Substitutions in a nanobody against a bacterial MerR family regulator

The starting design is a 116-residue nanobody that the model cannot place with confidence on its target, a bacterial MerR family transcriptional regulator (possibly a single domain of it). All structures and binding outcomes here are computed predictions, and none comes from an experiment.

Target: MKRNDAQKKTGLTRKALEYYEEQGLVMPLREENGYRRYSEKDIDKLNEISLYRKMGLSVSEIKSFLFSESKKEILGEIVKDKKIRLDIAIKRINLLEKFVASGVSDDI

Starting nanobody: EVQLVESGGGLVQAGGSLGLSCSASGLPVDFLDMGWYRQAPGKQREFVARITHNGYTDYADTVKGRFTISRDNAKNTVYLQMNSLKPEDTAVYYCSSRIFSFSEYWGQGTLVTVSS

Predicted starting complex, target first:
Amino acid sequence: MKRNDAQKKTGLTRKALEYYEEQGLVMPLREENGYRRYSEKDIDKLNEISLYRKMGLSVSEIKSFLFSESKKEILGEIVKDKKIRLDIAIKRINLLEKFVASGVSDDI
Amino acid sequence: EVQLVESGGGLVQAGGSLGLSCSASGLPVDFLDMGWYRQAPGKQREFVARITHNGYTDYADTVKGRFTISRDNAKNTVYLQMNSLKPEDTAVYYCSSRIFSFSEYWGQGTLVTVSS
């Protein structure tokens, strides 16, 4: 299918499609006129990438596992690290929340 | 734990309309590829419609123009509006959800019977 149809099926912008191709995440065929043709496998891969991006994964992180035989294991380590970082961020926010609740004076 | 619960099935006359609902719990529906499948007695389960996590909709040729899939993220629910129903639409309708290669979830199904 052509790029406009791929954009509809994936909800991705033209820039996003070009970027993922540049990053090696998708390799659509080139027709003789230079236009891209996306297979159903390409669309499935793009939808998978889009979901990971929506979940907050970087392109660098996605590249590390997307084509790996150890995909679940690598993704599992990424998830573990993100949970640790999120827990730390929650603890910092909770400290600020206690400060706000403590009746901070507005005088200075 | 993800759970899918279908509702809205029943008996309807040919040419009529029926709306199905699929309530999801455990995951937000806008992070899932959600779908409707159906299985008539003695037949294989077949694809009816899907809505991807980014909102793209797709339909089986046999239901195009008659059925509409939609999503309400606030209610965490997916709908199938079925218009111009035919006796051959008689089946158990299943809601499904998928996070690509990780897991696939299915509801218990809801019976739709279309009488002549």

Numbering runs sequentially along each chain and follows no antibody scheme. Substitutions are always in the nanobody. Each mutant is made from and compared with the reference, the best design up to that point.

Y56K, in CDR2, lowers predicted affinity. It trades an aromatic ring for a flexible, positively charged chain, but neither design has a reliable placement, so contacts cannot explain the loss.

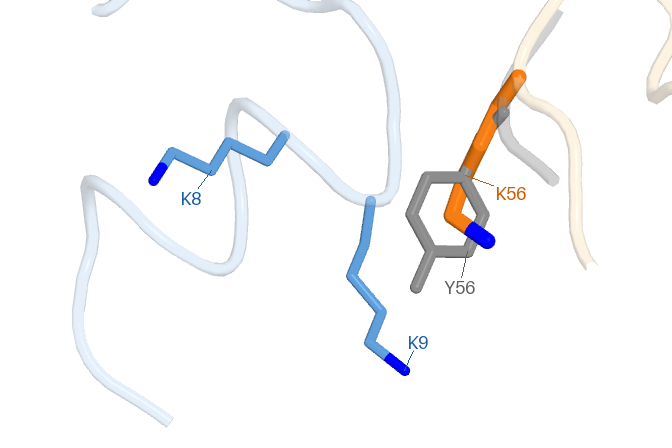
Y56K near target K8 and K9, with the old side chain in gray, the new one in orange and target residues in blue. The close-ups each come from a single predicted structure, whose polar contacts are dashed; the text follows the consensus of the predictions, so the two can differ.

With D30N in CDR1, H53Y and N54G in CDR2, and F100L in CDR3, the modelled interaction gets weaker. The mutant loses an acid and alters side-chain size in two loops. Its position remains uncertain, and no single substitution can be blamed.

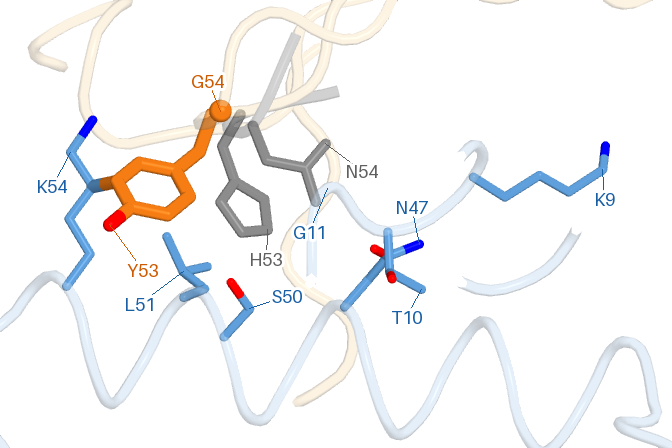
H53Y and N54G with target K9, T10, G11, N47, S50, L51 and K54.

F31L leaves predicted affinity essentially unchanged. Leucine keeps this CDR1 position hydrophobic without the ring, and the binding mode stays unresolved.

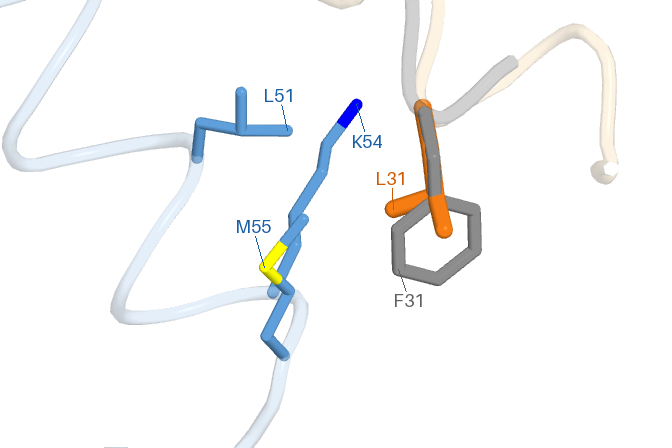
F31L beside target L51, K54 and M55.

The combination of D30K, H53K, N54D and F100V is disfavored by the calculation. It reverses one charge, adds two more and shrinks a CDR3 hydrophobe, with no dependable contacts to show which change matters.

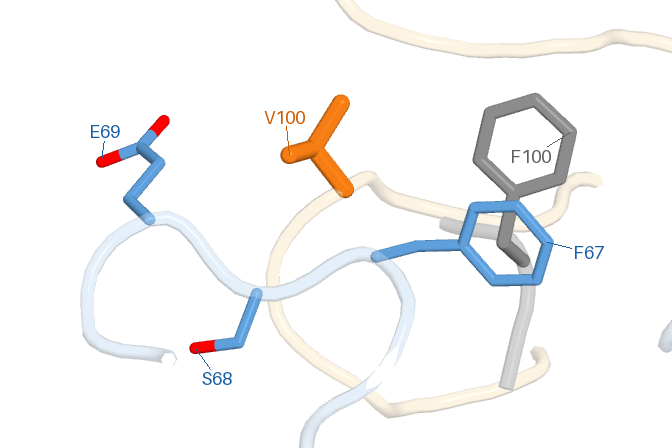
F100V near target F67, S68 and E69, with the old binder laid onto the new pose.

Y56W with F102L makes little difference to the modelled interaction. A larger ring in CDR2 and a smaller hydrophobe in CDR3 leave the nanobody without a settled site. Each could be neutral, or their effects could cancel.

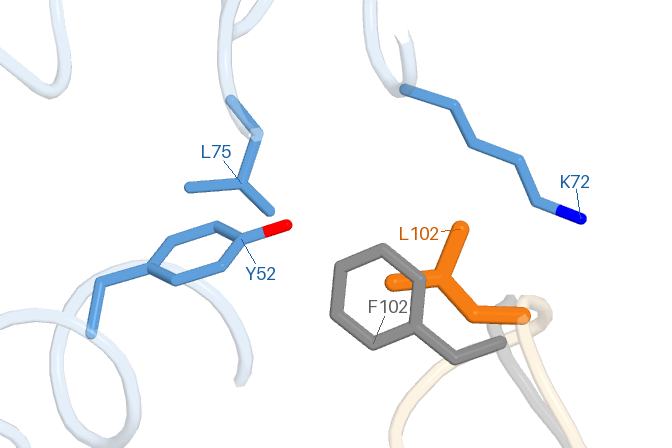
F102L with target Y52, K72 and L75.

When F31D, Y56S, F100H and F102Y are made together, predicted affinity falls. All three loops become more polar, which may remove surface useful for hydrophobic burial, though the placement is too uncertain to confirm this.

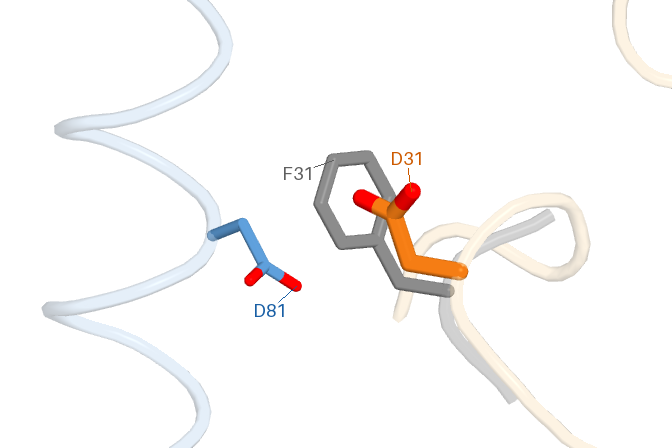
F31D near target D81, with the old binder laid onto the new pose.

F102I is computed to be about neutral. A branched aliphatic side chain does about as well as phenylalanine here, in a nanobody that still has no defined interface.

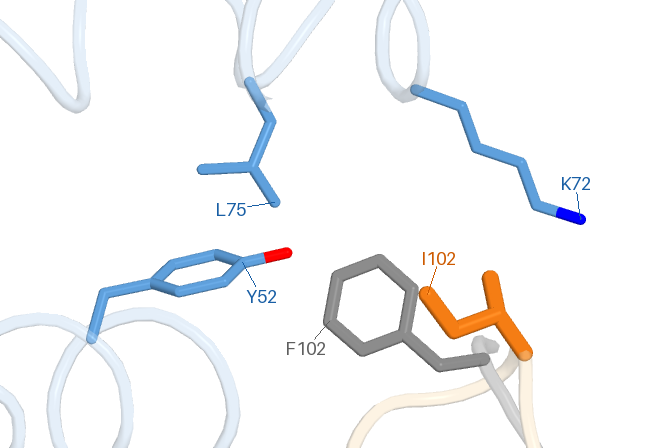
F102I with target Y52, K72 and L75.

D30K paired with F100N gives lower predicted affinity. This is another loss involving lysine at nanobody position 30, but a CDR3 ring is again removed alongside it, and the unresolved complex does not separate the two.

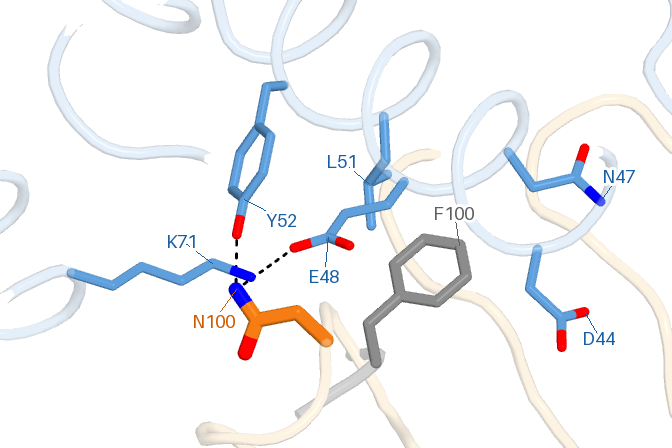
F100N among target D44, N47, E48, L51, Y52 and K71.

N54Y with Y56W is computed to be unfavorable. No trustworthy contacts account for this. Because Y56W also appears in a neutral mutant, suspicion falls on the tyrosine or on the pairing of two bulky CDR2 rings.

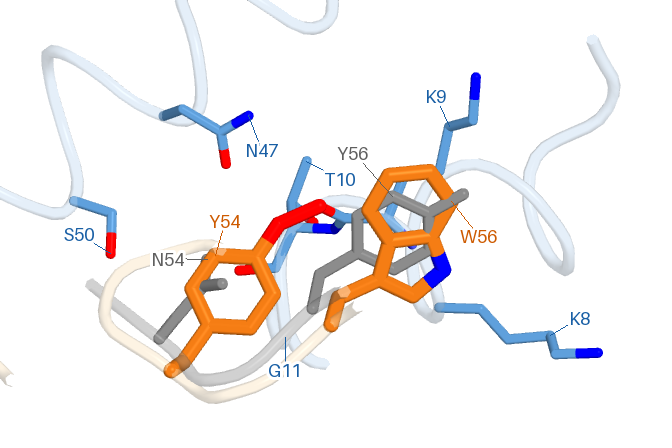
N54Y and Y56W with target K8, K9, T10, G11, N47 and S50.

Y56R weakens the modelled interaction. The complex is still poorly defined, but both lysine and arginine now fare worse than tyrosine as single substitutions, suggesting that a positive charge suits this position poorly. The starting design remains the reference.

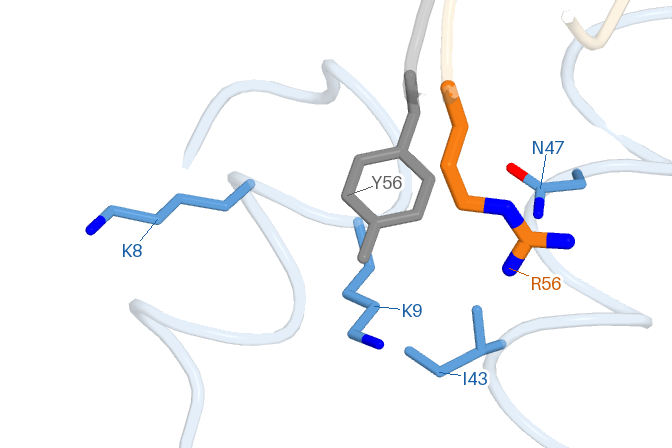
Y56R near target K8, K9, I43 and N47.

H53F raises predicted affinity. Whereas the histidine design has no reliable placement, the mutant settles with F53 of CDR2 against N47, S50, L51 and K54 on a target helix. Phenylalanine lacks the polar ring nitrogens of histidine and is probably easier to bury against the leucine and the aliphatic stem of the lysine. Tyrosine brought no such gain earlier, but it came with three other substitutions, so its hydroxyl cannot be singled out. H53F is carried forward in the new reference.

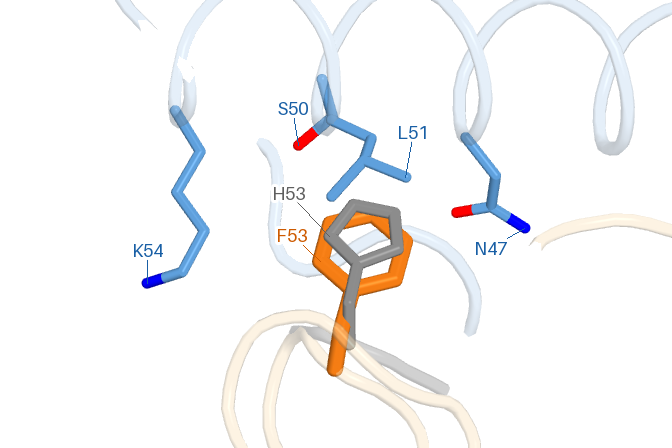
H53F with target N47, S50, L51 and K54.

Adding V29I, D58E, I99L and F102W makes the modelled interaction stronger. The clearest change is in CDR3, where F102 has no consistent contact but W102 lies against target L51 and Y52, plausibly because the larger ring reaches farther. Nanobody I99 only grazes target L51, while L99 also grazes M55. Positions 29 and 58 make no persistent contact before or after.

Elsewhere, nanobody F100 gains contact with target N47 and F53 loses it, while nanobody D30 gives up its packing and salt bridge with target K54. The tryptophan is a likely contributor to the net gain, but it is not tested alone. All four substitutions join the reference.

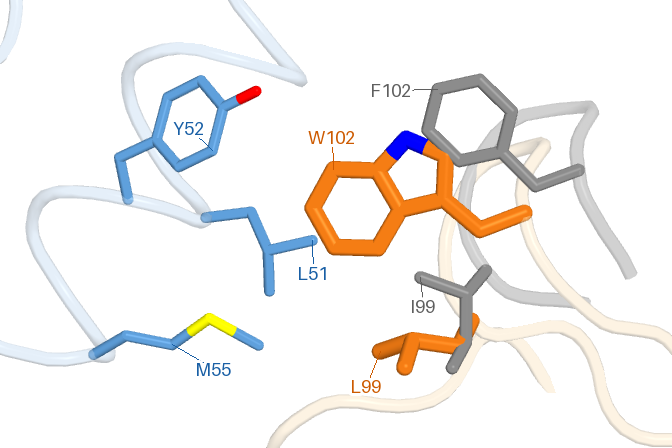
F102W and I99L with target L51, Y52 and M55.

T52L with F100G is favored by the calculation. Nanobody T52 has no lasting contact, whereas L52 lightly brushes target K9 and N47. The F100 ring rests on target N47, E48 and L51, and glycine retains only a slight touch on L51.

The rest of the interface shifts as well. Nanobody D30 recovers its salt bridge with target K54, and F53 returns to target N47. Nanobody N54 gains a hydrogen bond to the backbone of target K9, while losing its packing against T10 and its hydrogen bond to S50. The nanobody's W102 comes away from target L51. Removing the ring may let the loops seat better, although the new leucine could also be responsible. Both substitutions are kept in the reference.

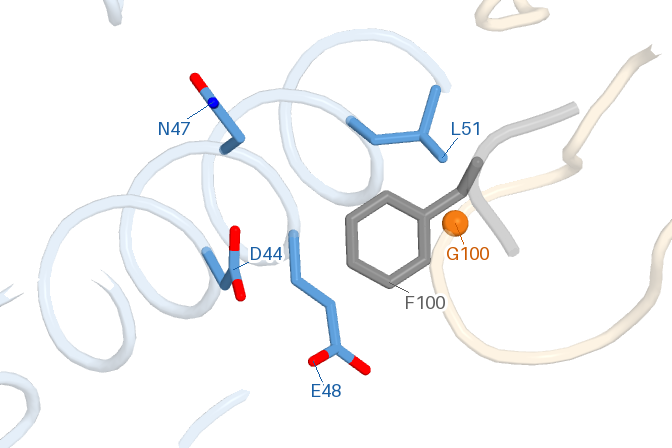
F100G with target D44, N47, E48 and L51.

With Y56P, predicted affinity is lower. Nanobody Y56 lies against target K8 and K9, whereas proline meets K9, T10 and the loop residue G11. The hydrogen bond from nanobody N54 to the target K9 backbone disappears, as does the contact of F53 with target N47. Proline's constrained backbone may distort CDR2. An aromatic face also seems suited to the lysine stems, which would fit the earlier losses with lysine and arginine, since both would bring like charges together.

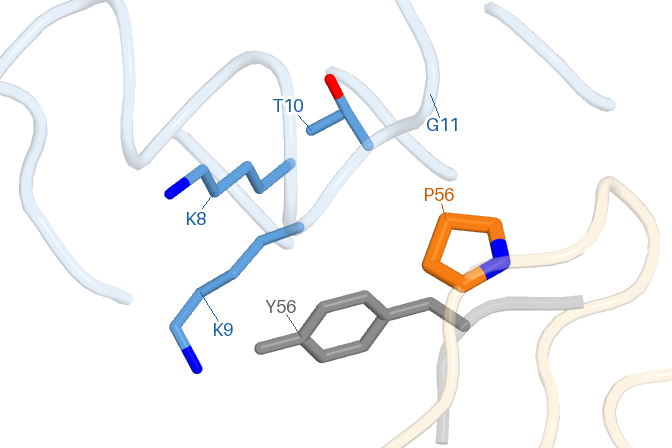
Y56P with target K8, K9, T10 and G11.

For D30T, N54T, G100A and S101T together, predicted affinity falls. Three polar interactions are reduced to glancing contacts: the salt bridge from nanobody D30 to target K54, the hydrogen bonds from nanobody N54 to the backbone of target K9 and T10, and the hydrogen bond from nanobody S101 to target E48. Threonine has no charge to offer a lysine, and its branched shape may misplace its hydroxyl at the other two sites. Alanine, like glycine, only skims target L51. The lost bonds plausibly explain the result, though their shares are unknown.

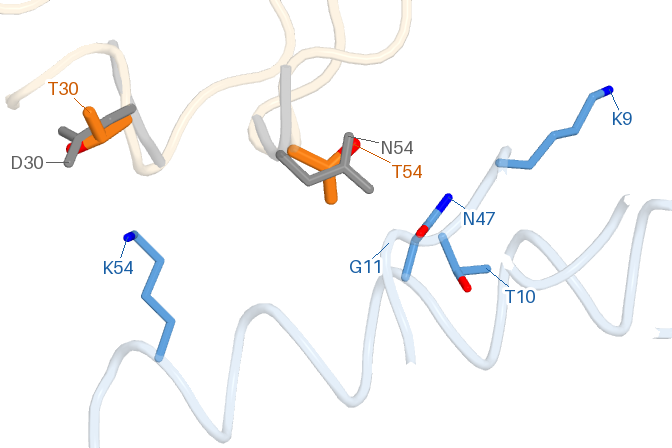
N54T and D30T with target K9, T10, G11, N47 and K54.

F31H, F53S, L99Y and G100H together make the modelled interaction far weaker, and the nanobody no longer has a credible placement. In the reference, F31 covers target L51, K54 and M55, and F53 covers target N47, S50, L51 and K54. Both become polar, while larger side chains replace nanobody L99 and G100, which only just reach the target. Loss of the hydrophobic center is a likely cause, consistent with the isolated benefit of H53F, but crowding in CDR3 may contribute.

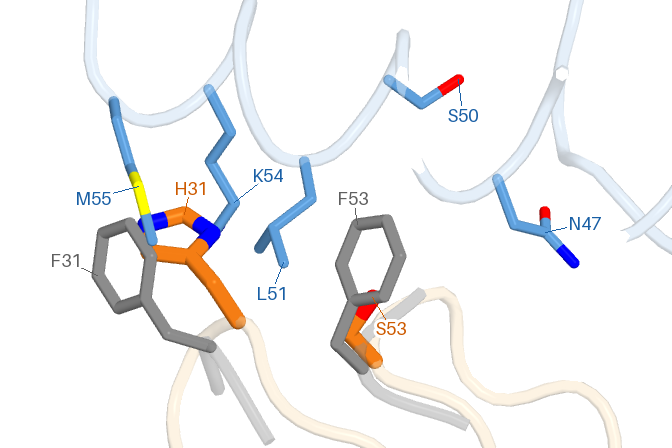
F53S and F31H with target N47, S50, L51, K54 and M55, the mutant laid onto the earlier design's pose.

The best design overall is the reference established by T52L and F100G. It carries V29I, T52L, H53F, D58E, I99L, F100G and F102W. Its predicted affinity is far higher than that of the starting design, and its interface is modelled with moderate confidence.

Final nanobody: EVQLVESGGGLVQAGGSLGLSCSASGLPIDFLDMGWYRQAPGKQREFVARILFNGYTEYADTVKGRFTISRDNAKNTVYLQMNSLKPEDTAVYYCSSRLGSWSEYWGQGTLVTVSS

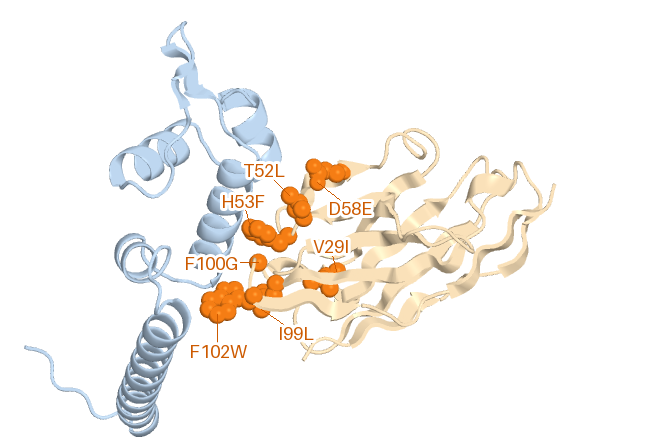
The whole final complex, with the target in pale blue, the nanobody in pale orange and the side chains that differ from the start as orange spheres.

The predictions favor a binder that covers the helical patch around target L51, K54 and M55 with hydrophobic side chains. Nanobody F31 and F53 fill this role, and phenylalanine at 53 is the only gain isolated by a single substitution. In the final model, nanobody W102 extends the interface over target K71, K72 and L75 and hydrogen bonds to target Y52, while nanobody Y56 supplies an aromatic face for target K8 and K9.

Around these rings, the calculation favors designs with acids facing the target's lysines, nanobody D30 pairing with K54 and nanobody E58 with K9. Small polar side chains complete the interface, with nanobody N54 bonding to the target backbone at K9 and T10, and nanobody S101 to target E48. Glycine at nanobody position 100 is favored together with leucine at 52. The predictions argue against lysine, arginine or proline at nanobody position 56. On the weaker evidence of combined substitutions, they also disfavor polar replacements for F31 and F53, removal of the acid at 30, and threonine in place of the hydrogen-bonding residues at 54 and 101.